# Side-chain swaps in a nanobody directed at an N-acetyltransferase domain-containing protein

The target was an N-acetyltransferase domain-containing protein.

Target sequence: MSIEYKINHPITADQFISLLADSTLGERRPIQDRDCMMGMISNSNLTVSAWDSEKLVGISRCMTDFHYACYLSDLAVSEKYQKLGIGKRLQILTQDQLGPRCKLILIAAPAANSYYEQIGFSNNPRCWVLERDASIHS

Starting nanobody, numbered sequentially along the chain: EVQLQASGGGLVQPGGSLRLSCAASGITVSNYIMSWYRQAPGKQREVVATIPIAGIAHYQDSVEGRFTISRDMAKNTVYLQMNSLKPEDTAVYFCNARESRADPREYWGQGTQVTVSS

The two are predicted to dock like this:
């Protein structure tokens, strides 16, 4: 099995949806909403993708300025390809694209907290989320 | 079979400029993380500029604002434009390419000497 990694390689919405559906992340993304999925892939400015021949088997999808902040929105590895170090390699390659002051920021699924700590992330309790249907109060 | 041919070094006065070139064969420079390293006498080799595959360059603090790394896809060549040169920039400069595979390999060019003499 030979895994090839690509930086900003074109990915179709169908490939992205299929990968998420084949991974645990699919349950936490609106993969039934094709317009949303197309928007997510088309408006990301940094992706690292893992390929088994022509099959997309992993992705790191980010929005970043490259200099100070990189938000890693989706880290997904196809279930059949897990425990082969692909997720870690995707993150290393993501960080390789970023400048020396650029933080890699994510919101972990609850089950993944210990994983990120083990690979070197620091817990940051100052994350605040405003859901889209909530209002900013006066 | 991968070859990185570094050139453009020389003797220059403080405040001067040089452009280093790294002509690549056996790889396509836009598919690799390309870097310039330097090694001064008695010191360890250190990275001074990197242009990742995504294309957003970054620099060692001591050269930022003075050095610019760039790629010419038509010539398959990486450049280091060095302006406002200082005596502490004196070193042998090396071009480096790093793969994006799961088990990445590095390739090195031979060095080119840069001497900034006061």
């Amino acid at each position: 099995m030979s895994i090839e990694y690509k930086i900003n390689h074109p990915i179709t919405a169908d490939q992205f949806i299929s990968l998420l559906a084949d991974s645990t992340l699919g349950e936490r993304r609106p993969i039934q909403d094709r317009d949303c999925m197309m928007g997510m892939i088309s408006n990301s400015n940094l992706t690292v993708s893992a390929w088994d021949s022509e099959k997309l088997v992993g992705i790191s999808r980010c929005m970043t300025d490259f200099h100070y902040a990189c938000y890693l929105s989706d880290l997904a590895v196809s279930e059949k390809y897990q425990k082969l170090g692909i997720g870690k390699r995707l993150q290393i390659l993501t960080q390789d694209q970023l400048g020396p002051r650029c933080k890699l920021i994510l919101i972990a699924a609850p089950a993944a907290n210990s994983y990120y700590e083990q690979i070197g992330f620091s817990n940051n309790p100052r994350c605040w989320v405003l859901e889209r249907d909530a209002s900013i109060h006066s | 079979e991968v070859q990185l041919q570094a050139s453009g070094g020389g003797l220059v006065q403080p405040g001067g400029s040089l452009r280093l070139s790294c002509a690549a064969s056996g790889i396509t420079v836009s598919n690799y993380i390309m870097s310039w390293y330097r090694q001064a006498p008695g010191k360890q080799r250190e990275v001074v500029a990197t242009i990742p595959i995504a294309g957003i360059a970054h620099y060692q603090d001591s050269v930022e604002g003075r050095f610019t790394i760039s790629r010419d896809m038509a010539k398959n060549t990486v450049y280091l434009q060095m302006n406002s040169l200082k005596p502490e920039d004196t070193a042998v400069y090396f071009c480096n390419a790093r793969e994006s595979r799961a088990d990445p390999r590095e390739y090195w060019g031979q060095g080119t000497q840069v001497t900034v003499s006061s």

All structures and effects on binding reported here were computed, and none was measured in an experiment.

## The CDR2 contact surface

The swap Ile56Val, in CDR2 of the starting nanobody, was predicted to strengthen binding. Isoleucine had rested against Phe66 in a target loop, whereas valine reached both Phe66 and the neighboring His67 as the nanobody shifted on the target. In the new pose, the binder's Asp61 formed a salt bridge with the target's Arg101. In CDR3, Ser100 gave up its hydrogen bond to the backbone of the target's Tyr5 for one to the target's Asp96, and the binder's own Arg101 gained a backbone hydrogen bond to that same aspartate. The salt bridge from the binder's Arg98 to Asp96 was lost, as was the packing of its Pro104 on the target's Arg89.

Valine keeps the branched, nonpolar character of isoleucine with one carbon fewer, which may have let the loop settle differently. With so much rearranged, however, the gain could not be assigned to a particular contact. This variant became the running best.

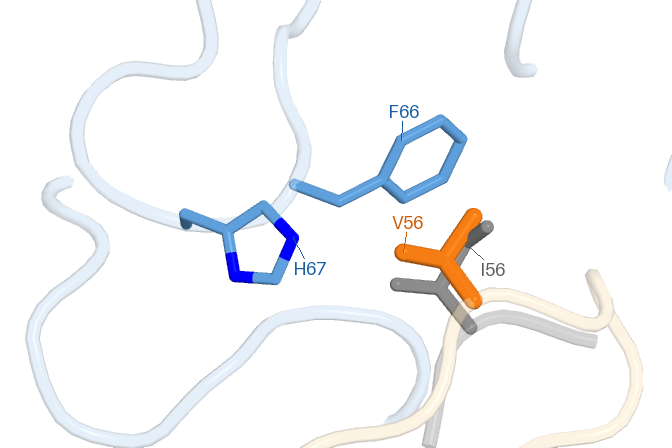
Ile56Val beside the target's Phe66 and His67, with the old side chain in gray, the new one in orange and target residues in blue, as in all the close-ups. These views use one predicted model apiece and draw its polar contacts as dashes; the text goes by what most predictions agree on, which may be fewer bonds.

Pro52Leu, also in CDR2, was predicted to be strongly deleterious. The proline had packed against Gln97 at the end of a target helix, but with leucine the nanobody could not be placed on the target reliably. Proline is compact and restrains the backbone, so a longer, more flexible residue may have disturbed both the local fit and the shape of the loop. The swap was discarded.

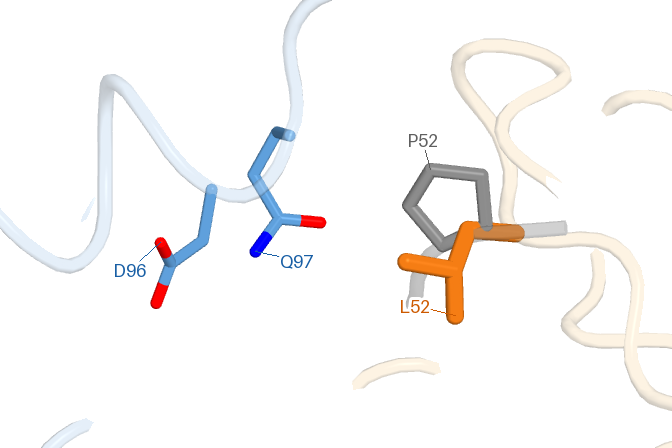
Pro52Leu with the target's Asp96 and Gln97.

At the next position, Ile53Phe was predicted to weaken binding greatly. The binder's Ile53 had packed on Ile7, in a target strand, while its backbone formed a hydrogen bond to the target's Gln97. No dependable model of the complex emerged with phenylalanine. Since both residues are hydrophobic, shape was the likelier problem: a broad, rigid ring may not have fitted against Ile7 while leaving the backbone within reach of Gln97. Isoleucine was retained.

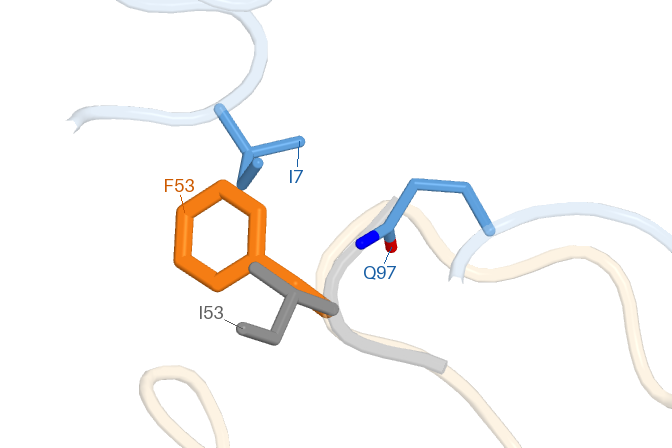
Ile53Phe, laid onto the earlier design's pose, with the target's Ile7 and Gln97.

## CDR3 at the target helix, and the flank of CDR2

Arg101Phe, in the binder's CDR3, was predicted to be advantageous. The arginine had made a hydrogen bond to the target's Gln95 and both a salt bridge and a backbone hydrogen bond to the target's Asp96. Phenylalanine kept the backbone bond and packed against Asp96, giving up the polar side-chain contacts. Exposed salt bridges often contribute little, because water competes for both partners and a long side chain must be immobilized to form them. A ring covering the helix surface may therefore have been worth more. The swap joined Val56 in the running best.

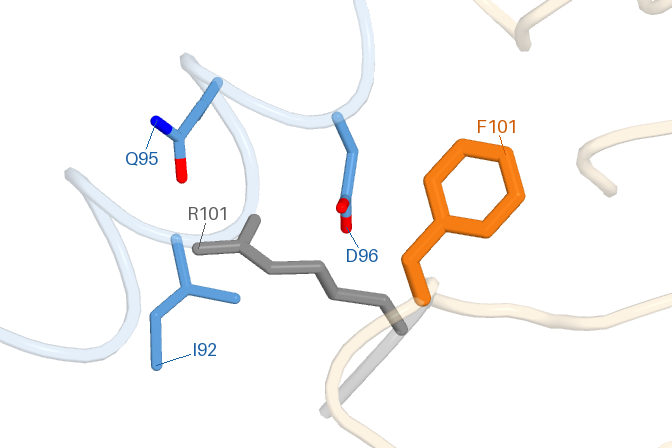
The binder's Arg101Phe swap with the target's Ile92, Gln95 and Asp96.

Ala57Asn was predicted to be highly damaging. This CDR2 alanine had only grazed the target's His67, and asparagine made no consistent contact with the target. The binder's Pro52 also ceased to pack on the target's Gln97. That loss several residues away suggested that the larger, polar side chain had altered how CDR2 sat, and the alanine was kept.

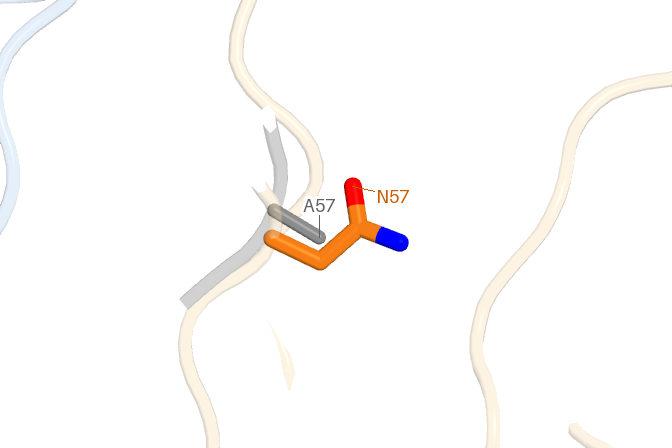
Ala57Asn, with no target residue near enough to be drawn.

For Glu99Asp, in CDR3, the prediction was a large loss of binding. Glutamate had lain at the very edge of contact with the target's Leu93 and Asp96, and the aspartate variant had no reliable placement on the target. Such faint contacts did not explain the result. The swap preserved the charge but drew it closer to the backbone, which could have changed the conformation of the loop. It was not carried forward.

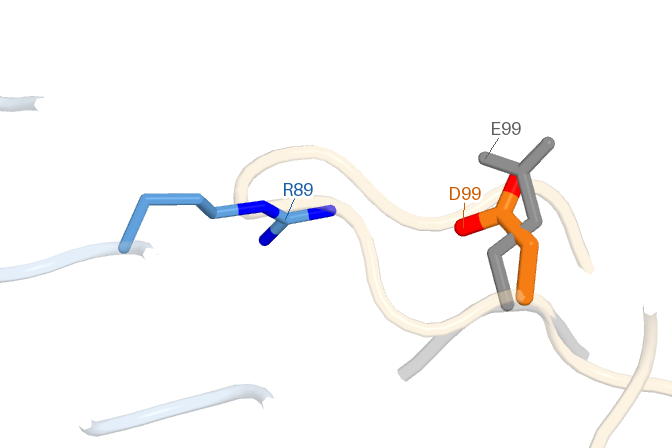
Glu99Asp, laid onto the earlier design's pose, with the target's Arg89.

The adjacent swap, Ser100Asp, was likewise predicted to be strongly deleterious. The binder's serine had formed a hydrogen bond with the target's Asp96, whereas aspartate left the bound arrangement uncertain. A serine hydroxyl can donate a hydrogen bond to a carboxylate, but an ionized aspartate cannot, and it would also bring like charges together. Loss of the donor, perhaps compounded by repulsion, was a plausible cause. Serine stayed in the running best.

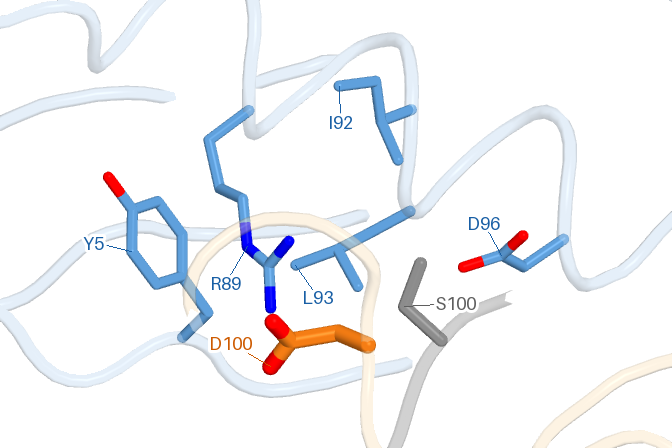
Ser100Asp, laid onto the earlier design's pose, with the target's Tyr5, Arg89, Ile92, Leu93 and Asp96.

## CDR2 and CDR3 around the end of the helix

Ala54Gln, in CDR2, was predicted to weaken binding severely. The alanine had packed on the target's Gln97 and formed a backbone hydrogen bond to it, and with glutamine no trustworthy pose was obtained. A backbone contact requires close approach, so there was probably little room for a side chain much longer than a methyl group. The variant was set aside.

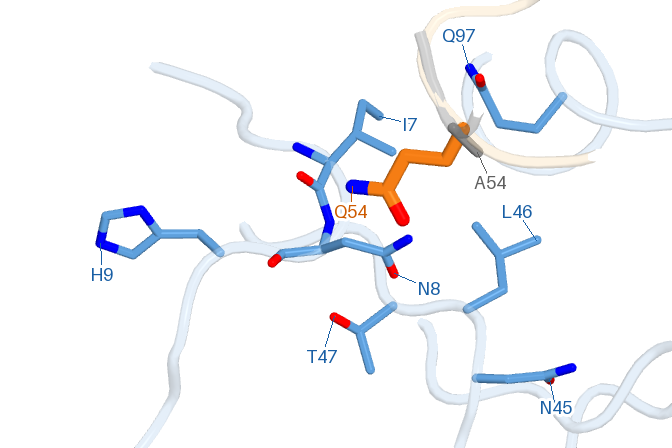
Ala54Gln, laid onto the earlier design's pose, with the target's Ile7, Asn8, His9, Asn45, Leu46, Thr47 and Gln97.

Ala57Val was predicted to be damaging, though less so than asparagine at the same position. Like alanine, valine made only glancing contact with the target's His67. The binder's neighboring His58 gained packing on the target's Leu98 and a hydrogen bond to the backbone of the target's Gly99, so the contacts alone did not account for the decline. As both a polar and a nonpolar replacement had fared worse, small size may have been what mattered at position 57. Alanine again remained.

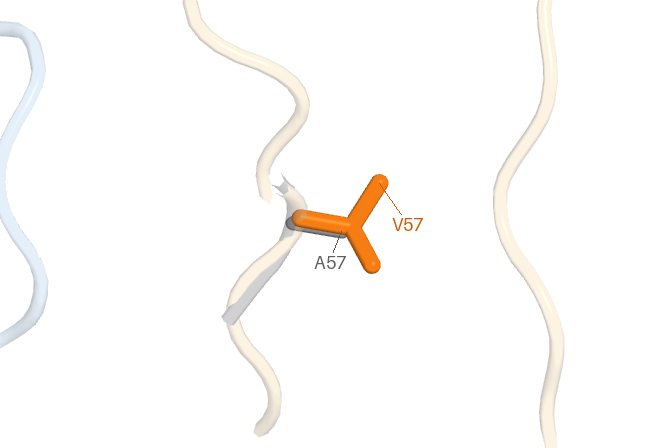
Ala57Val, for which no target residue lies close enough to be shown.

Replacing the CDR3 aromatic residue, Phe101Gln, was predicted to be very deleterious. Phenylalanine had supplied packing and a backbone hydrogen bond to the target's Asp96, and the glutamine variant could not be docked with confidence. Glutamine offered neither the broad face of phenylalanine nor the positive charge of the original arginine, which might explain why it served less well than either. The running best kept Phe101.

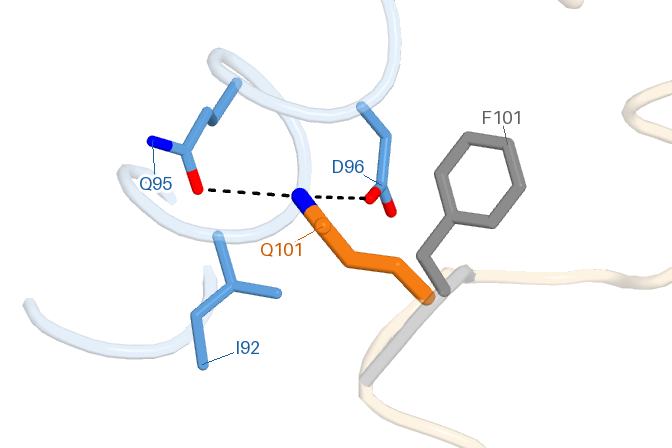
Phe101Gln with the target's Ile92, Gln95 and Asp96.

Ala54His, back in CDR2, was predicted to cause a large drop in binding. In place of alanine's packing and backbone hydrogen bond to the target's Gln97, there was no credible bound pose. A flexible amide and a rigid ring had now given the same result, which supported the inference that space here was tight. The swap was dropped.

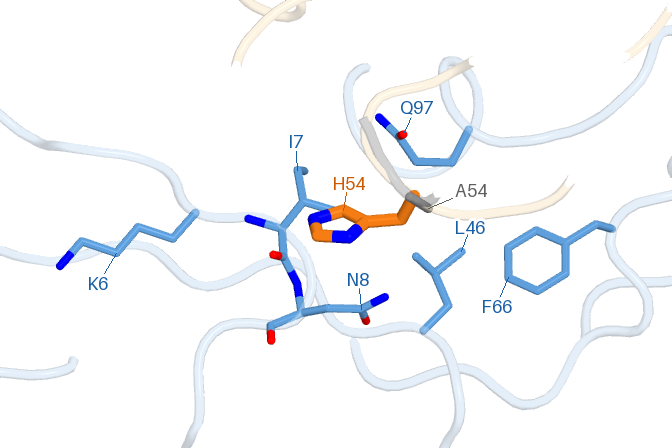
Ala54His, laid onto the earlier design's pose, with the target's Lys6, Ile7, Asn8, Leu46, Phe66 and Gln97.

His58Phe, further along CDR2, was predicted to be beneficial. Histidine had packed on the target's Gly99 and Pro100. Phenylalanine retained those contacts and extended them to the target's Phe66, His67 and Leu98, so that its ring spanned neighboring loops. This patch is largely nonpolar, and glycine and proline both offer good surfaces for an aromatic face. A slightly larger ring, with no polar nitrogens to strip of water, probably suited it better. The variant became the running best, now carrying Val56, Phe58 and Phe101.

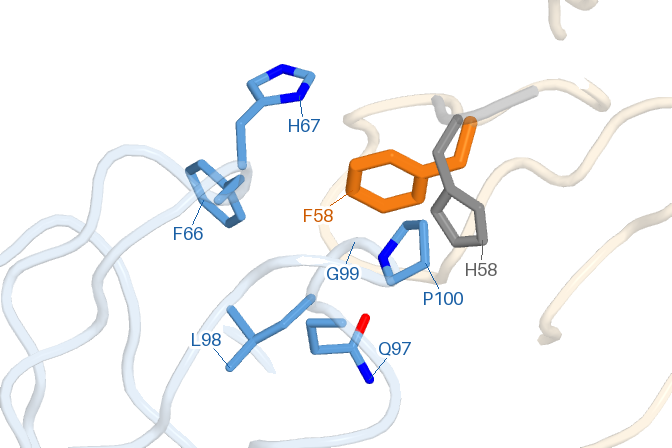
His58Phe with the target's Phe66, His67, Gln97, Leu98, Gly99 and Pro100.

## CDR3 and CDR1 opposite Asp96

Ser100Gly was predicted to weaken binding markedly. It removed the CDR3 hydroxyl that had bonded to the target's Asp96, and the resulting complex could not be modelled reliably. Glycine adds neither bulk nor charge, so the result pointed to the value of the serine itself, although extra backbone flexibility may have contributed. The swap was not adopted.

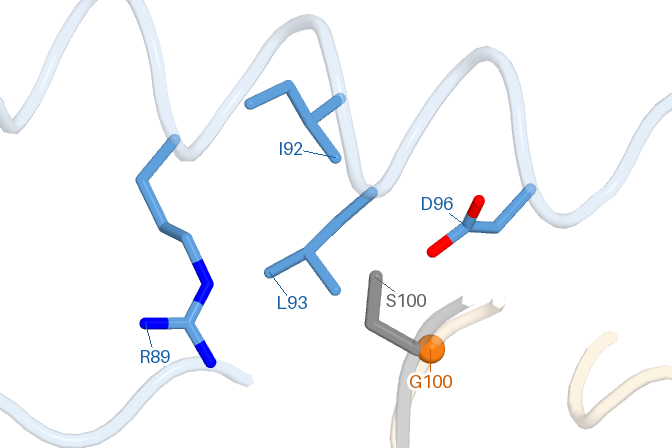
Ser100Gly with the target's Arg89, Ile92, Leu93 and Asp96.

Ser100Val was also predicted to be highly damaging. In place of serine's hydrogen bond to the target's Asp96, valine packed on the target's Leu93 and made a backbone hydrogen bond to the target's Arg89. The CDR3 contacts reorganized around it. The binder's Phe101 lost its packing and backbone bond to Asp96 and lay instead on the target's Tyr5 and Ile7. The binder's Arg98 regained its salt bridge with Asp96, while its Asp103 lost one with Arg89.

These new contacts evidently did not compensate for the old. Aspartate, glycine and valine all lacked the hydroxyl, suggesting that its bond to Asp96 helped position the loop. Ser100 was retained.

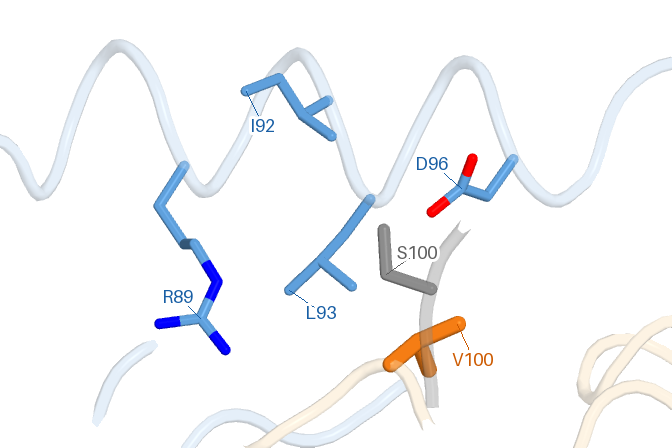
Ser100Val with the target's Arg89, Ile92, Leu93 and Asp96.

In CDR1, Ile33Pro was predicted to be severely deleterious. Isoleucine had packed against the target's Asp96, and the proline variant gave no convincing complex. Proline has a shorter reach, lacks a backbone amide hydrogen and restricts the chain, so it may have both removed the contact and distorted the base of CDR1. The running best was unchanged.

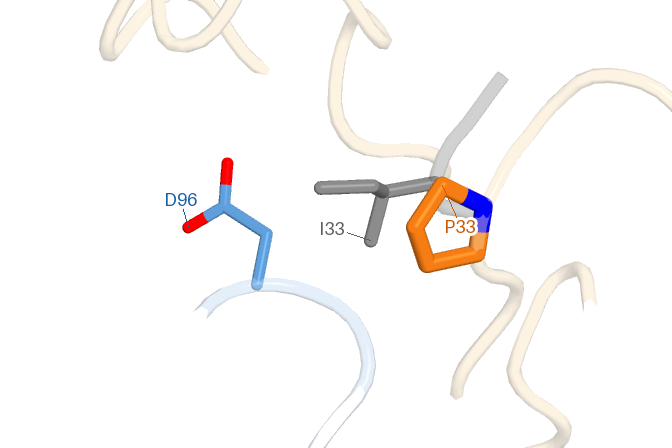
Ile33Pro with the target's Asp96.

## The interface as a whole

The best design overall was Ile56Val/His58Phe/Arg101Phe. It was predicted to bind far better than the starting nanobody, and its interface was modelled with confidence.

Final sequence: EVQLQASGGGLVQPGGSLRLSCAASGITVSNYIMSWYRQAPGKQREVVATIPIAGVAFYQDSVEGRFTISRDMAKNTVYLQMNSLKPEDTAVYFCNARESFADPREYWGQGTQVTVSS

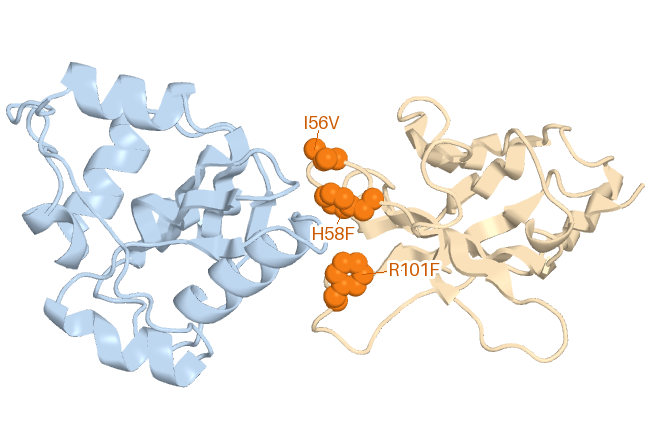
The whole final complex, with the target in pale blue, the binder in pale orange and the side chains that differ from the start as orange spheres.

The predictions favored a binder that enclosed the target's Asp96 and Gln97 at the end of the helix. Asp96 was best met by a small hydrogen-bond donor at binder position 100, an aromatic residue with its backbone hydrogen bond at 101, and the branched aliphatic Ile33. Gln97 was met by the compact Pro52 and Ala54 and by backbone hydrogen bonds from positions 53 and 54, with Ile53 also covering the target's Ile7. Further along the helix, the binder's Ala102 packed on Ile92 and its Asp103 paired with Arg89, though neither binder position was varied.

On the target loops bearing Phe66, His67 and Leu98 to Pro100, the predictions favored nonpolar side chains: valine at binder position 56 and phenylalanine at 58. They argued against added bulk at 52, 53, 54 and 57, loss of the hydroxyl at 100, glutamine at 101 and proline at 33. They also favored keeping Glu99, which, like Ala57, was sensitive to change despite making almost no contact with the target.